# Reading a nanobody interface, one step at a time

The target was a protease inhibitor I42 family protein from an unclassified Kitasatospora.

Target sequence: MTSVTAPTQFLVLSEADLDKPLQVQLNGLVVVDLETNPSIGSDWRYEPLIGVPEQFELLSDAELSGKTPGSSGAHTFLFRAVRPGGGELRFQHELRGKPDGKPIQFTIKVVQPNT

Starting nanobody sequence: QVKLEESGGGLVQAGGSLRLSCAASERTINPPFSAWFRQAPGAEREFVAVIFKNGVITYYADSVKGRFTISRDNAKVTVYLQMNNLKREDTAVYFCAVAGKTSFTLRPDDFDYWGQGTQVTVSS

Folding the sequences together gives this model.
Amino acid sequence: MTSVTAPTQFLVLSEADLDKPLQVQLNGLVVVDLETNPSIGSDWRYEPLIGVPEQFELLSDAELSGKTPGSSGAHTFLFRAVRPGGGELRFQHELRGKPDGKPIQFTIKVVQPNT
Amino acid sequence: QVKLEESGGGLVQAGGSLRLSCAASERTINPPFSAWFRQAPGAEREFVAVIFKNGVITYYADSVKGRFTISRDNAKVTVYLQMNNLKREDTAVYFCAVAGKTSFTLRPDDFDYWGQGTQVTVSS
């Protein structure tokens, strides 16, 4: 069998990428790295849309706190692009477990690796 | 300019273990991804493992899953590769590398900075 290892694509997103045109290959990995502040109960929840075909599968997520009180932390989510087409990754900021503000979303086109 | 330096290589019997370290010479750089690659004699450089800056998100080549663990010391900005149950086919020069891009593949061409490498030799 010839080499079966295709290059795995990573796409790393933060809030700075919200209004950008985004694209990832089918089977590529998307890392969403969102800033938190655990000291005041600031966190992010992944909030997929109901009734919309899923272009992304959540593989894992992790929270990491800063080392000192008041330091910012991060909540990082890892997805695999599993279906071609336009897709969305939607997140709700929360304070002390309650929604805070409007959800944010990343619009990402999943493209087939034709070549 | 970032310089990366690997350490921890050496000669080990099959089934044994080694731990590689990668330290950056300039601590002001915090790349989102750090990786290990390896190159056996006569072969192309191949991907081994990658870790995101949060120390939790990782990805491994199929050939090393379950045997190798990549980790990161946030305080020292040092990346490690714990290699267990080593096999003769793991013999190679091991390189650490960092990617500064937000969209990249696990091809060597997509990594911006490289160490000089450390030799790992697995004997029977």
């Amino acid at each position: 069998m010839t080499s079966v290892t295709a290059p795995t694509q990573f796409l790393v997103l933060s809030e700075a990428d919200l209004d950008k045109p985004l694209q990832v290959q089918l089977n590529g990995l998307v890392v969403v790295d969102l800033e938190t502040n655990p000291s005041i109960g600031s966190d992010w929840r992944y909030e997929p849309l109901i009734g919309v075909p899923e272009q992304f599968e959540l593989l894992s997520d992790a929270e990491l706190s800063g080392k000192t009180p008041g330091s910012s932390g991060a909540h990082t989510f890892l997805f695999r692009a599993v279906r071609p087409g336009g897709g969305e990754l939607r997140f709700q900021h929360e304070l002390r477990g309650k929604p805070d503000g409007k959800p944010i979303q990343f619009t990402i086109k999943v493209v087939q690796p034709n070549t | 300019q970032v310089k990366l330096e690997e350490s921890g290589g050496g000669l080990v019997q099959a089934g044994g273990s080694l731990r590689l370290s990668c330290a950056a010479s300039e601590r002001t750089i915090n790349p989102p991804f750090s990786a290990w690659f390896r190159q056996a004699p006569g072969a192309e450089r191949e991907f081994v493992a990658v870790i995101f800056k949060n120390g939790v998100i990782t990805y491994y080549a199929d050939s090393v899953k379950g045997r190798f663990t990549i980790s990161r010391d946030n305080a020292k900005v040092t990346v490690y590769l714990q290699m267990n149950n080593l096999k003769r086919e793991d013999t190679a020069v091991y390189f650490c590398a960092v990617a500064g891009k937000t969209s990249f593949t696990l091809r060597p061409d997509d990594f911006d900075y490289w160490g000089q490498g450390t030799q790992v030799t697995v004997s029977s």

The site spanned the target's N-terminal segment, P7 to V12, and nearby strands bearing V31, D33, T76 and L78. The nanobody's CDR3 ran along that segment, pairing backbone to backbone with T8, F10 and V12, while CDR1 and CDR2 covered the adjoining surface. Numbering is sequential along each chain and follows no antibody scheme.

All structures and binding effects here were computed rather than measured. Each step was compared with the baseline, the best design up to that point. Substitutions always refer to the binder.

## 1. F33V and S103I

Together, F33V and S103I reduced predicted binding. F33 in CDR1 had rested on the target's F10, V12 and V31, and S103 in CDR3 had hydrogen-bonded to its Q9. The variant had no reliable modelled pose, so neither its contacts nor the share of blame could be read.

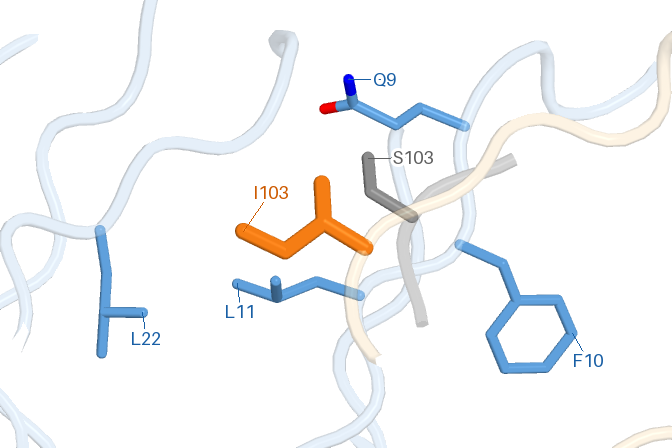
S103I near target Q9, F10 and L11, with the old side chain gray, the new one orange and target residues blue. Dashes in these pictures mark polar contacts in a single prediction; the text counts only contacts that most of the models share.

## 2. K53S

Predicted binding was reduced by K53S in CDR2. The lysine had formed a salt bridge with target D33, which the short, neutral serine could not replace. The binder's neighbouring F52 also slipped off D33 and T76, suggesting that the bridge helped position the loop.

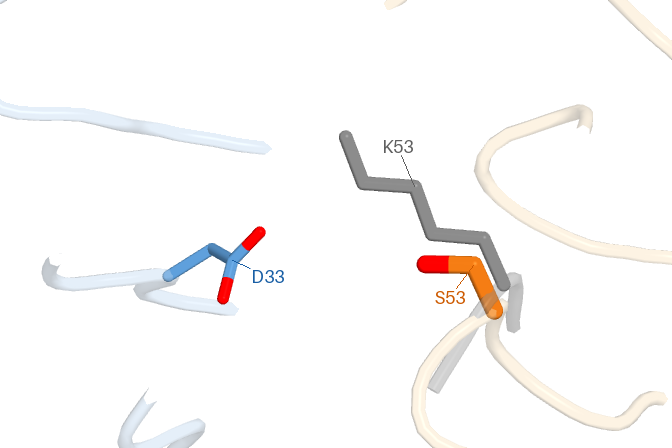
K53S beside target D33.

## 3. Y59K

With Y59K in CDR2, predicted binding improved, and this became the baseline. Tyrosine had lain against target T8, F10 and L29. Lysine instead touched V4 and T8, while the binder's I57 gained contact with target V31. A slimmer, flexible side chain may have let the loop settle more closely.

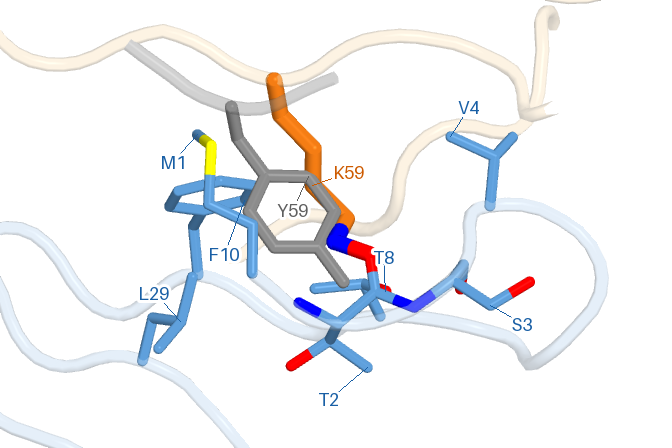
Y59K among target residues including V4, T8, F10 and L29.

## 4. K59Y and S103E

The reversion K59Y, combined with S103E, reduced predicted binding. Tyrosine returned to target F10 and L29, and the binder's I57 lost V31 again. Glutamate gave up serine's hydrogen bond to target Q9 and only grazed F10 and L11. Given step 3, the reversion alone might have explained the loss.

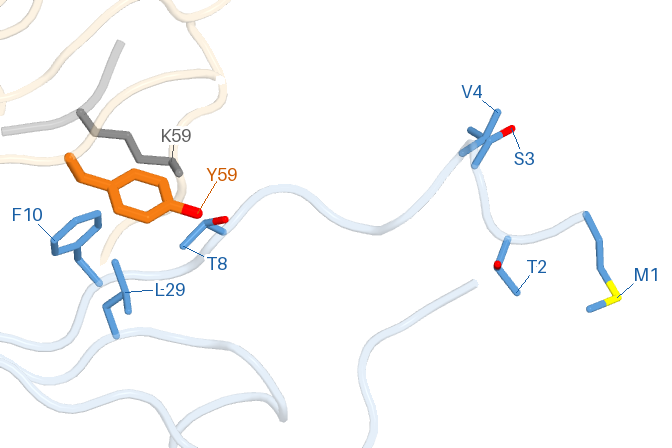
K59Y with target V4, T8, F10 and L29.

## 5. K53R

Although chemically conservative, K53R reduced predicted binding. Arginine kept the salt bridge to target D33, so the contacts did not explain the result. With step 2, this suggested that lysine's shape mattered as well as its charge.

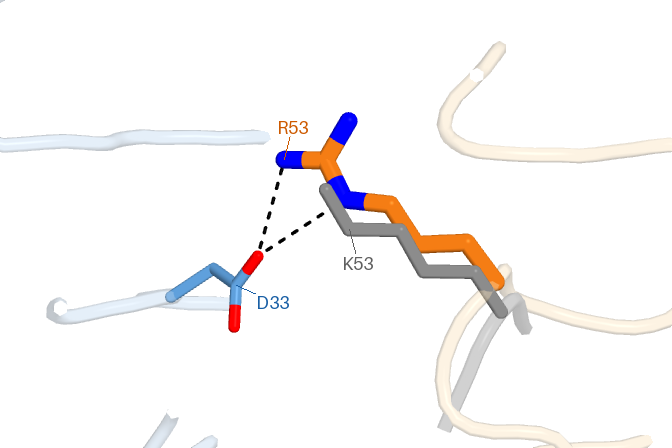
K53R next to target D33.

## 6. F52N and T102K

Pairing F52N in CDR2 with T102K in CDR3 left predicted binding essentially unchanged, and neither was retained. F52 had covered target V31, D33 and T76, whereas asparagine merely brushed T76. K102 kept threonine's backbone hydrogen bond to target V12 and added a salt bridge to D17. A gain may have offset a loss, but the pair could not establish that.

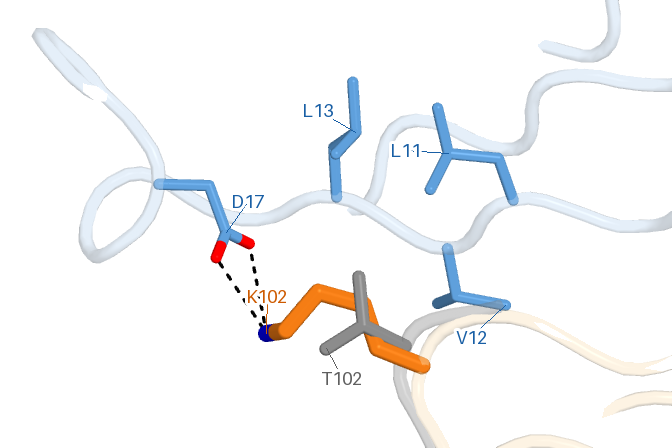
T102K near target V12 and D17.

## 7. F52I

On its own, F52I greatly reduced predicted binding. Isoleucine still met target V31 but no longer reached D33 or T76, and the binder's I57 and K59 lost their contacts with V31 and T8, respectively. Hydrophobicity alone was apparently insufficient, and the branched side chain probably fitted this surface less well than a flat ring.

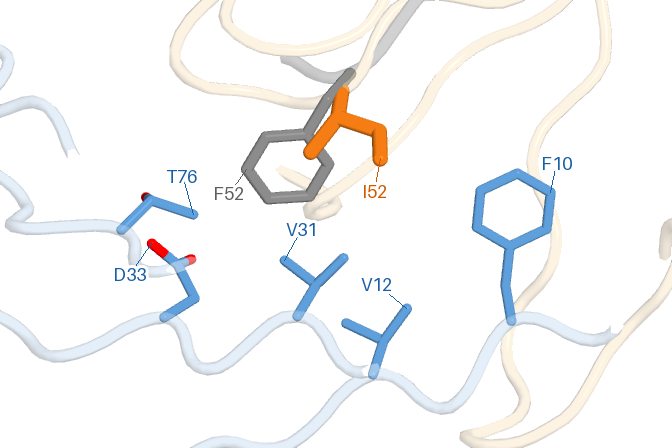
F52I facing target V31, D33 and T76.

## 8. V56L and S103L

Predicted binding was about the same after V56L and S103L, so the baseline stood. In CDR2, either side chain at position 56 only skimmed target A62. L103 exchanged a hydrogen bond to target Q9 for packing against Q9 and L11, plausibly an even trade.

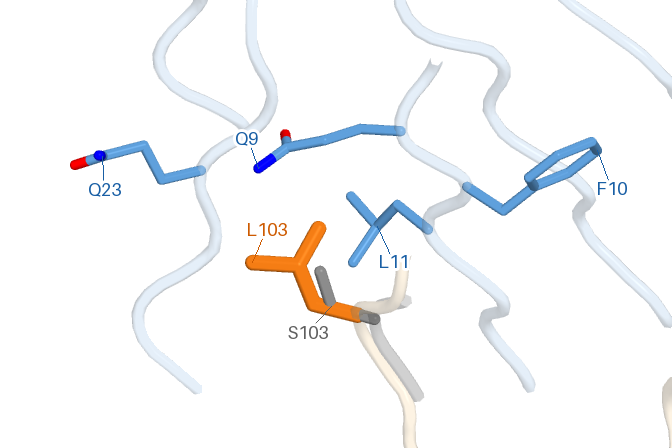
S103L alongside target Q9 and L11.

## 9. F33L and F52D

A large reduction in predicted binding followed F33L and F52D. Between them, the two rings had covered target F10, V12, V31, D33 and T76, and without them no dependable pose emerged. Lost packing and an acidic side chain near target D33 were both possible causes.

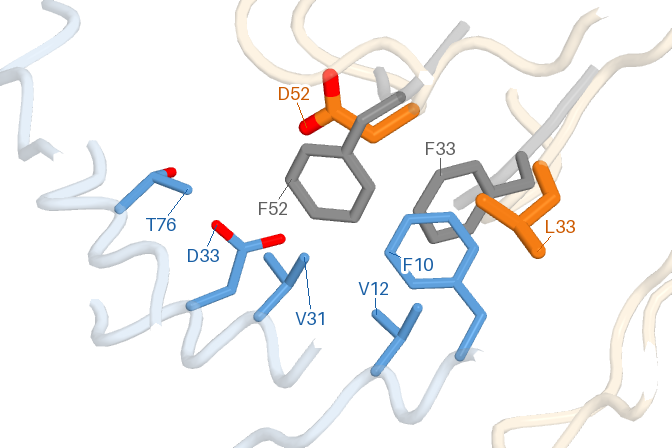
F33L and F52D with target F10, V12, V31, D33 and T76.

## 10. V56L and T102K

V56L and T102K improved predicted binding, and both entered the baseline. L56 remained at the fringe of target A62. K102 preserved the backbone bond to target V12, added a hydrogen bond to S14, and both packed against and formed a salt bridge with D17. The visible gains lay with the lysine, but neither substitution had been tried alone.

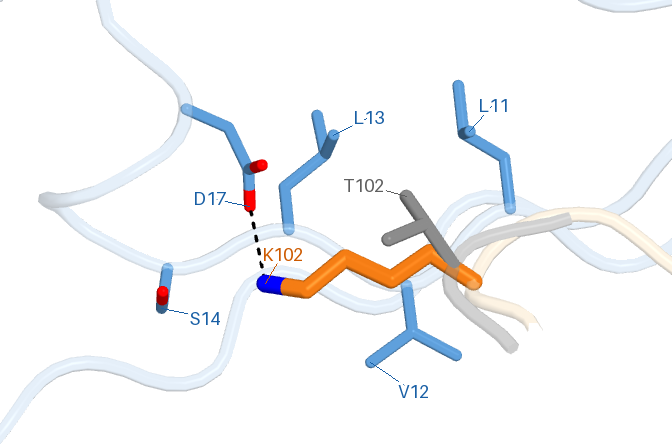
T102K beside target V12, S14 and D17.

## 11. I57V and S103L

Predicted binding was sharply reduced with I57V and S103L. In CDR2, isoleucine had spanned target V31 and L78, but the shorter valine reached only L78. L103 again lay on target Q9 and L11. The binder also lost hydrogen bonds from K102 to S14 and from L106 to T8. Because S103L had been tolerated in step 8, I57V was the likelier cause, though the baselines differed.

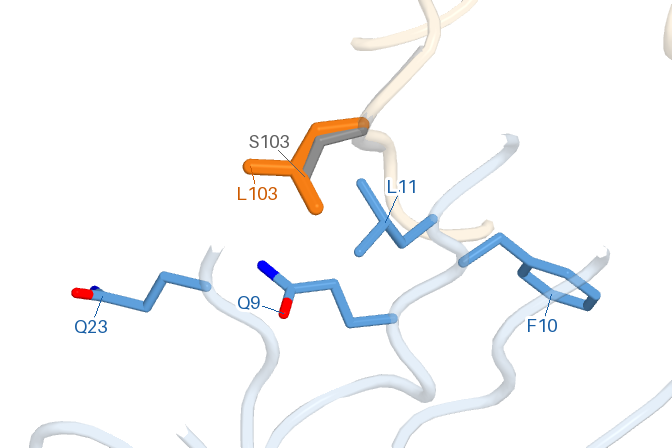
S103L against target Q9 and L11.

## 12. P32K and T105N

Introducing P32K in CDR1 and T105N in CDR3 reduced predicted binding by a wide margin. Proline had rested on target V12, which lysine hardly reached. N105 contacted target P7 and Q9 just as threonine had, and the same hydrogen bonds disappeared as in step 11. Losing proline's rigidity may have loosened CDR1, but this was not tested separately.

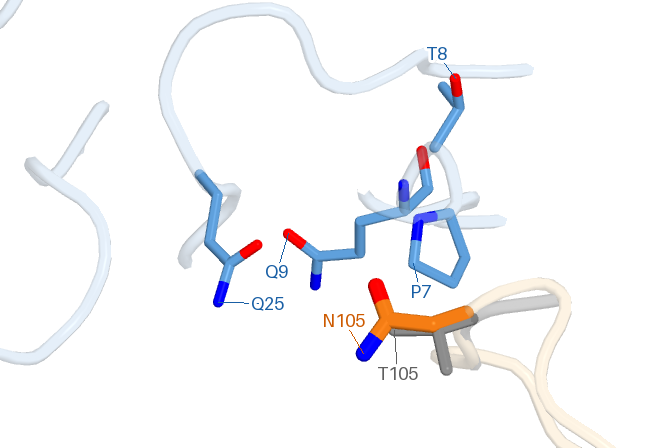
T105N near target P7, T8 and Q9.

## 13. A99T and R107I

The CDR3 substitutions A99T and R107I improved predicted binding and were carried forward. Position 99 made no persistent target contact before or after, and I107 lost arginine's contact with target P7. The binder's T105 gained packing on target T8, while L106 lost its backbone bond there. These contacts offered no clear explanation for the gain.

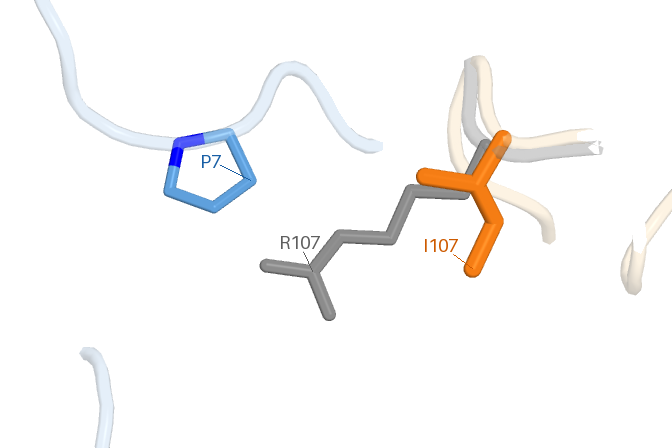
R107I beside target P7.

## 14. F52Q and I57P

With F52Q and I57P, predicted binding was greatly reduced. Glutamine kept only T76 of the target residues that the ring had covered, and proline lost isoleucine's hold on V31 and L78. Both substitutions thus uncovered V31. Proline, which lacks a backbone NH, may also have distorted CDR2.

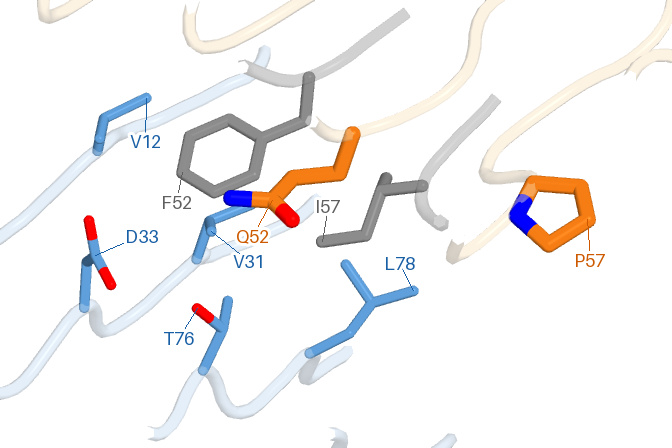
F52Q and I57P with target V31, D33, T76 and L78.

## 15. F33G and F104I

F33G together with F104I reduced predicted binding heavily. In CDR3, I104 kept phenylalanine's backbone bond and packing with target F10, but G33 lost the ring's contacts with F10, V12 and V31. The binder's F52 left its usual partners for F10 and V12, as though filling the gap. This pointed toward F33G without clearing F104I.

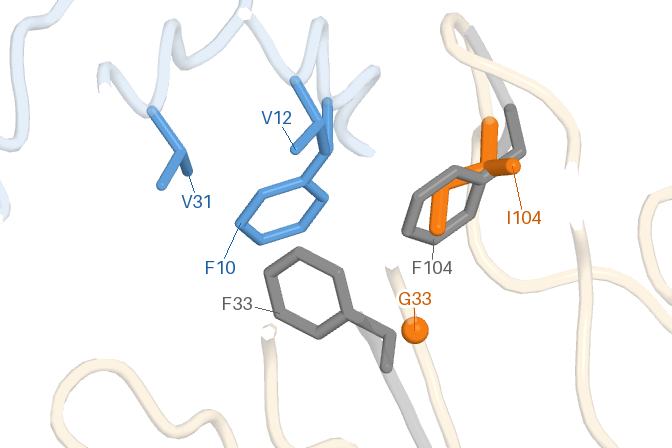
F104I and F33G around target F10, V12 and V31.

## 16. K102I

K102I left predicted binding about unchanged, and lysine stayed in the baseline. Isoleucine maintained the backbone bond to target V12 but lost the packing and salt bridge with D17. The bridge was therefore apparently dispensable here, a warning against crediting it for step 10. An exposed ion pair can contribute little because water competes for both charges.

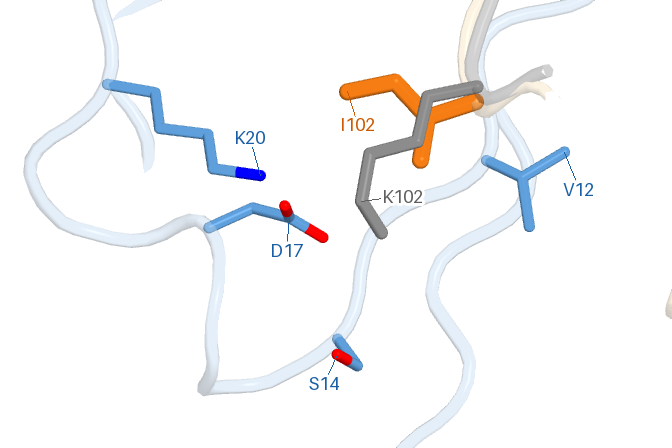
K102I near target V12, S14 and D17.

## 17. S103L and T105N

Predicted binding improved with S103L and T105N, and both were kept. L103 traded serine's hydrogen bond to target Q9 for packing on Q9 and L11. Where threonine had packed on T8 and Q9, N105 stayed against Q9 and hydrogen-bonded to it. The binder's L106 regained its backbone bond and packing with target T8. Neither substitution had brought a gain in earlier pairings, so they may have complemented each other, with asparagine taking over serine's polar role.

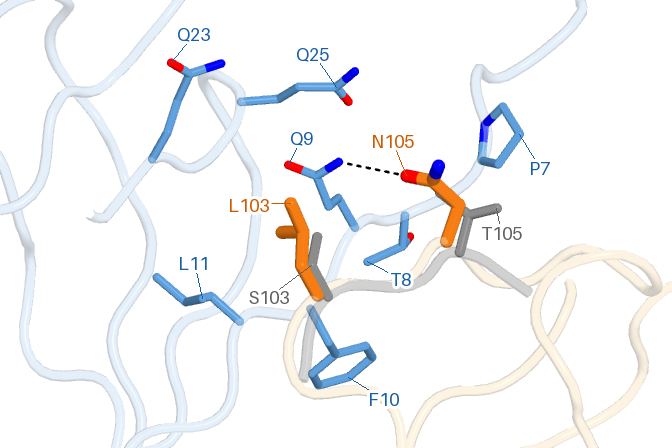
T105N and S103L along target T8, Q9, F10 and L11.

## The final design

Step 17 gave the best design overall, carrying V56L, Y59K, A99T, T102K, S103L, T105N and R107I. Its predicted binding was greatly improved over the start, and its interface was modelled with confidence.

Final nanobody sequence: QVKLEESGGGLVQAGGSLRLSCAASERTINPPFSAWFRQAPGAEREFVAVIFKNGLITKYADSVKGRFTISRDNAKVTVYLQMNNLKREDTAVYFCAVTGKKLFNLIPDDFDYWGQGTQVTVSS

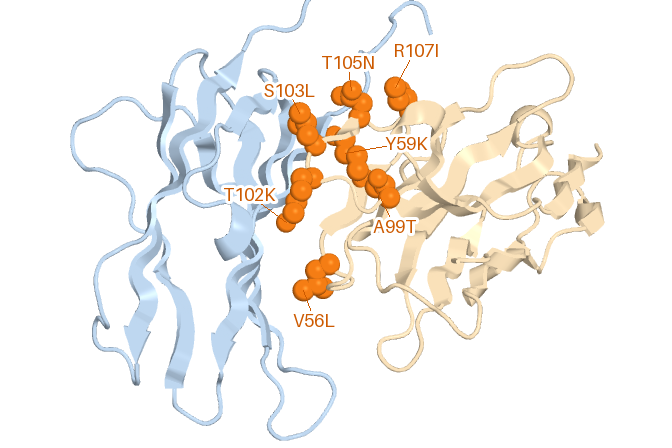
The final complex, with the target pale blue, the binder pale orange and side chains that differ from the start as orange spheres.

## What this target wants from a binder

The predictions favored a CDR3 that paired with the target's N-terminal segment, through backbone bonds from binder positions 102, 104 and 106 to V12, F10 and T8. Along it, they favored hydrophobic L103 against target L11 together with polar N105 at Q9, while F104 and L106 covered F10. Position 102 accepted either lysine or isoleucine.

Beside this strand, the models preferred bulky nonpolar side chains: binder F33 over target F10, V12 and V31, F52 over V31, D33 and T76, and I57 across V31 and L78. At position 53, lysine suited target D33 better than serine or arginine. At position 59, lysine outperformed tyrosine, despite ending near the like-charged target R80.

The predictions argued against isoleucine at 52 and against replacing K53. They also disfavored shrinking F33 or I57 and replacing P32, although that evidence came only from paired substitutions. Replacing the ring at 52 was tolerated only with asparagine alongside T102K, so keeping phenylalanine remained the better-supported choice.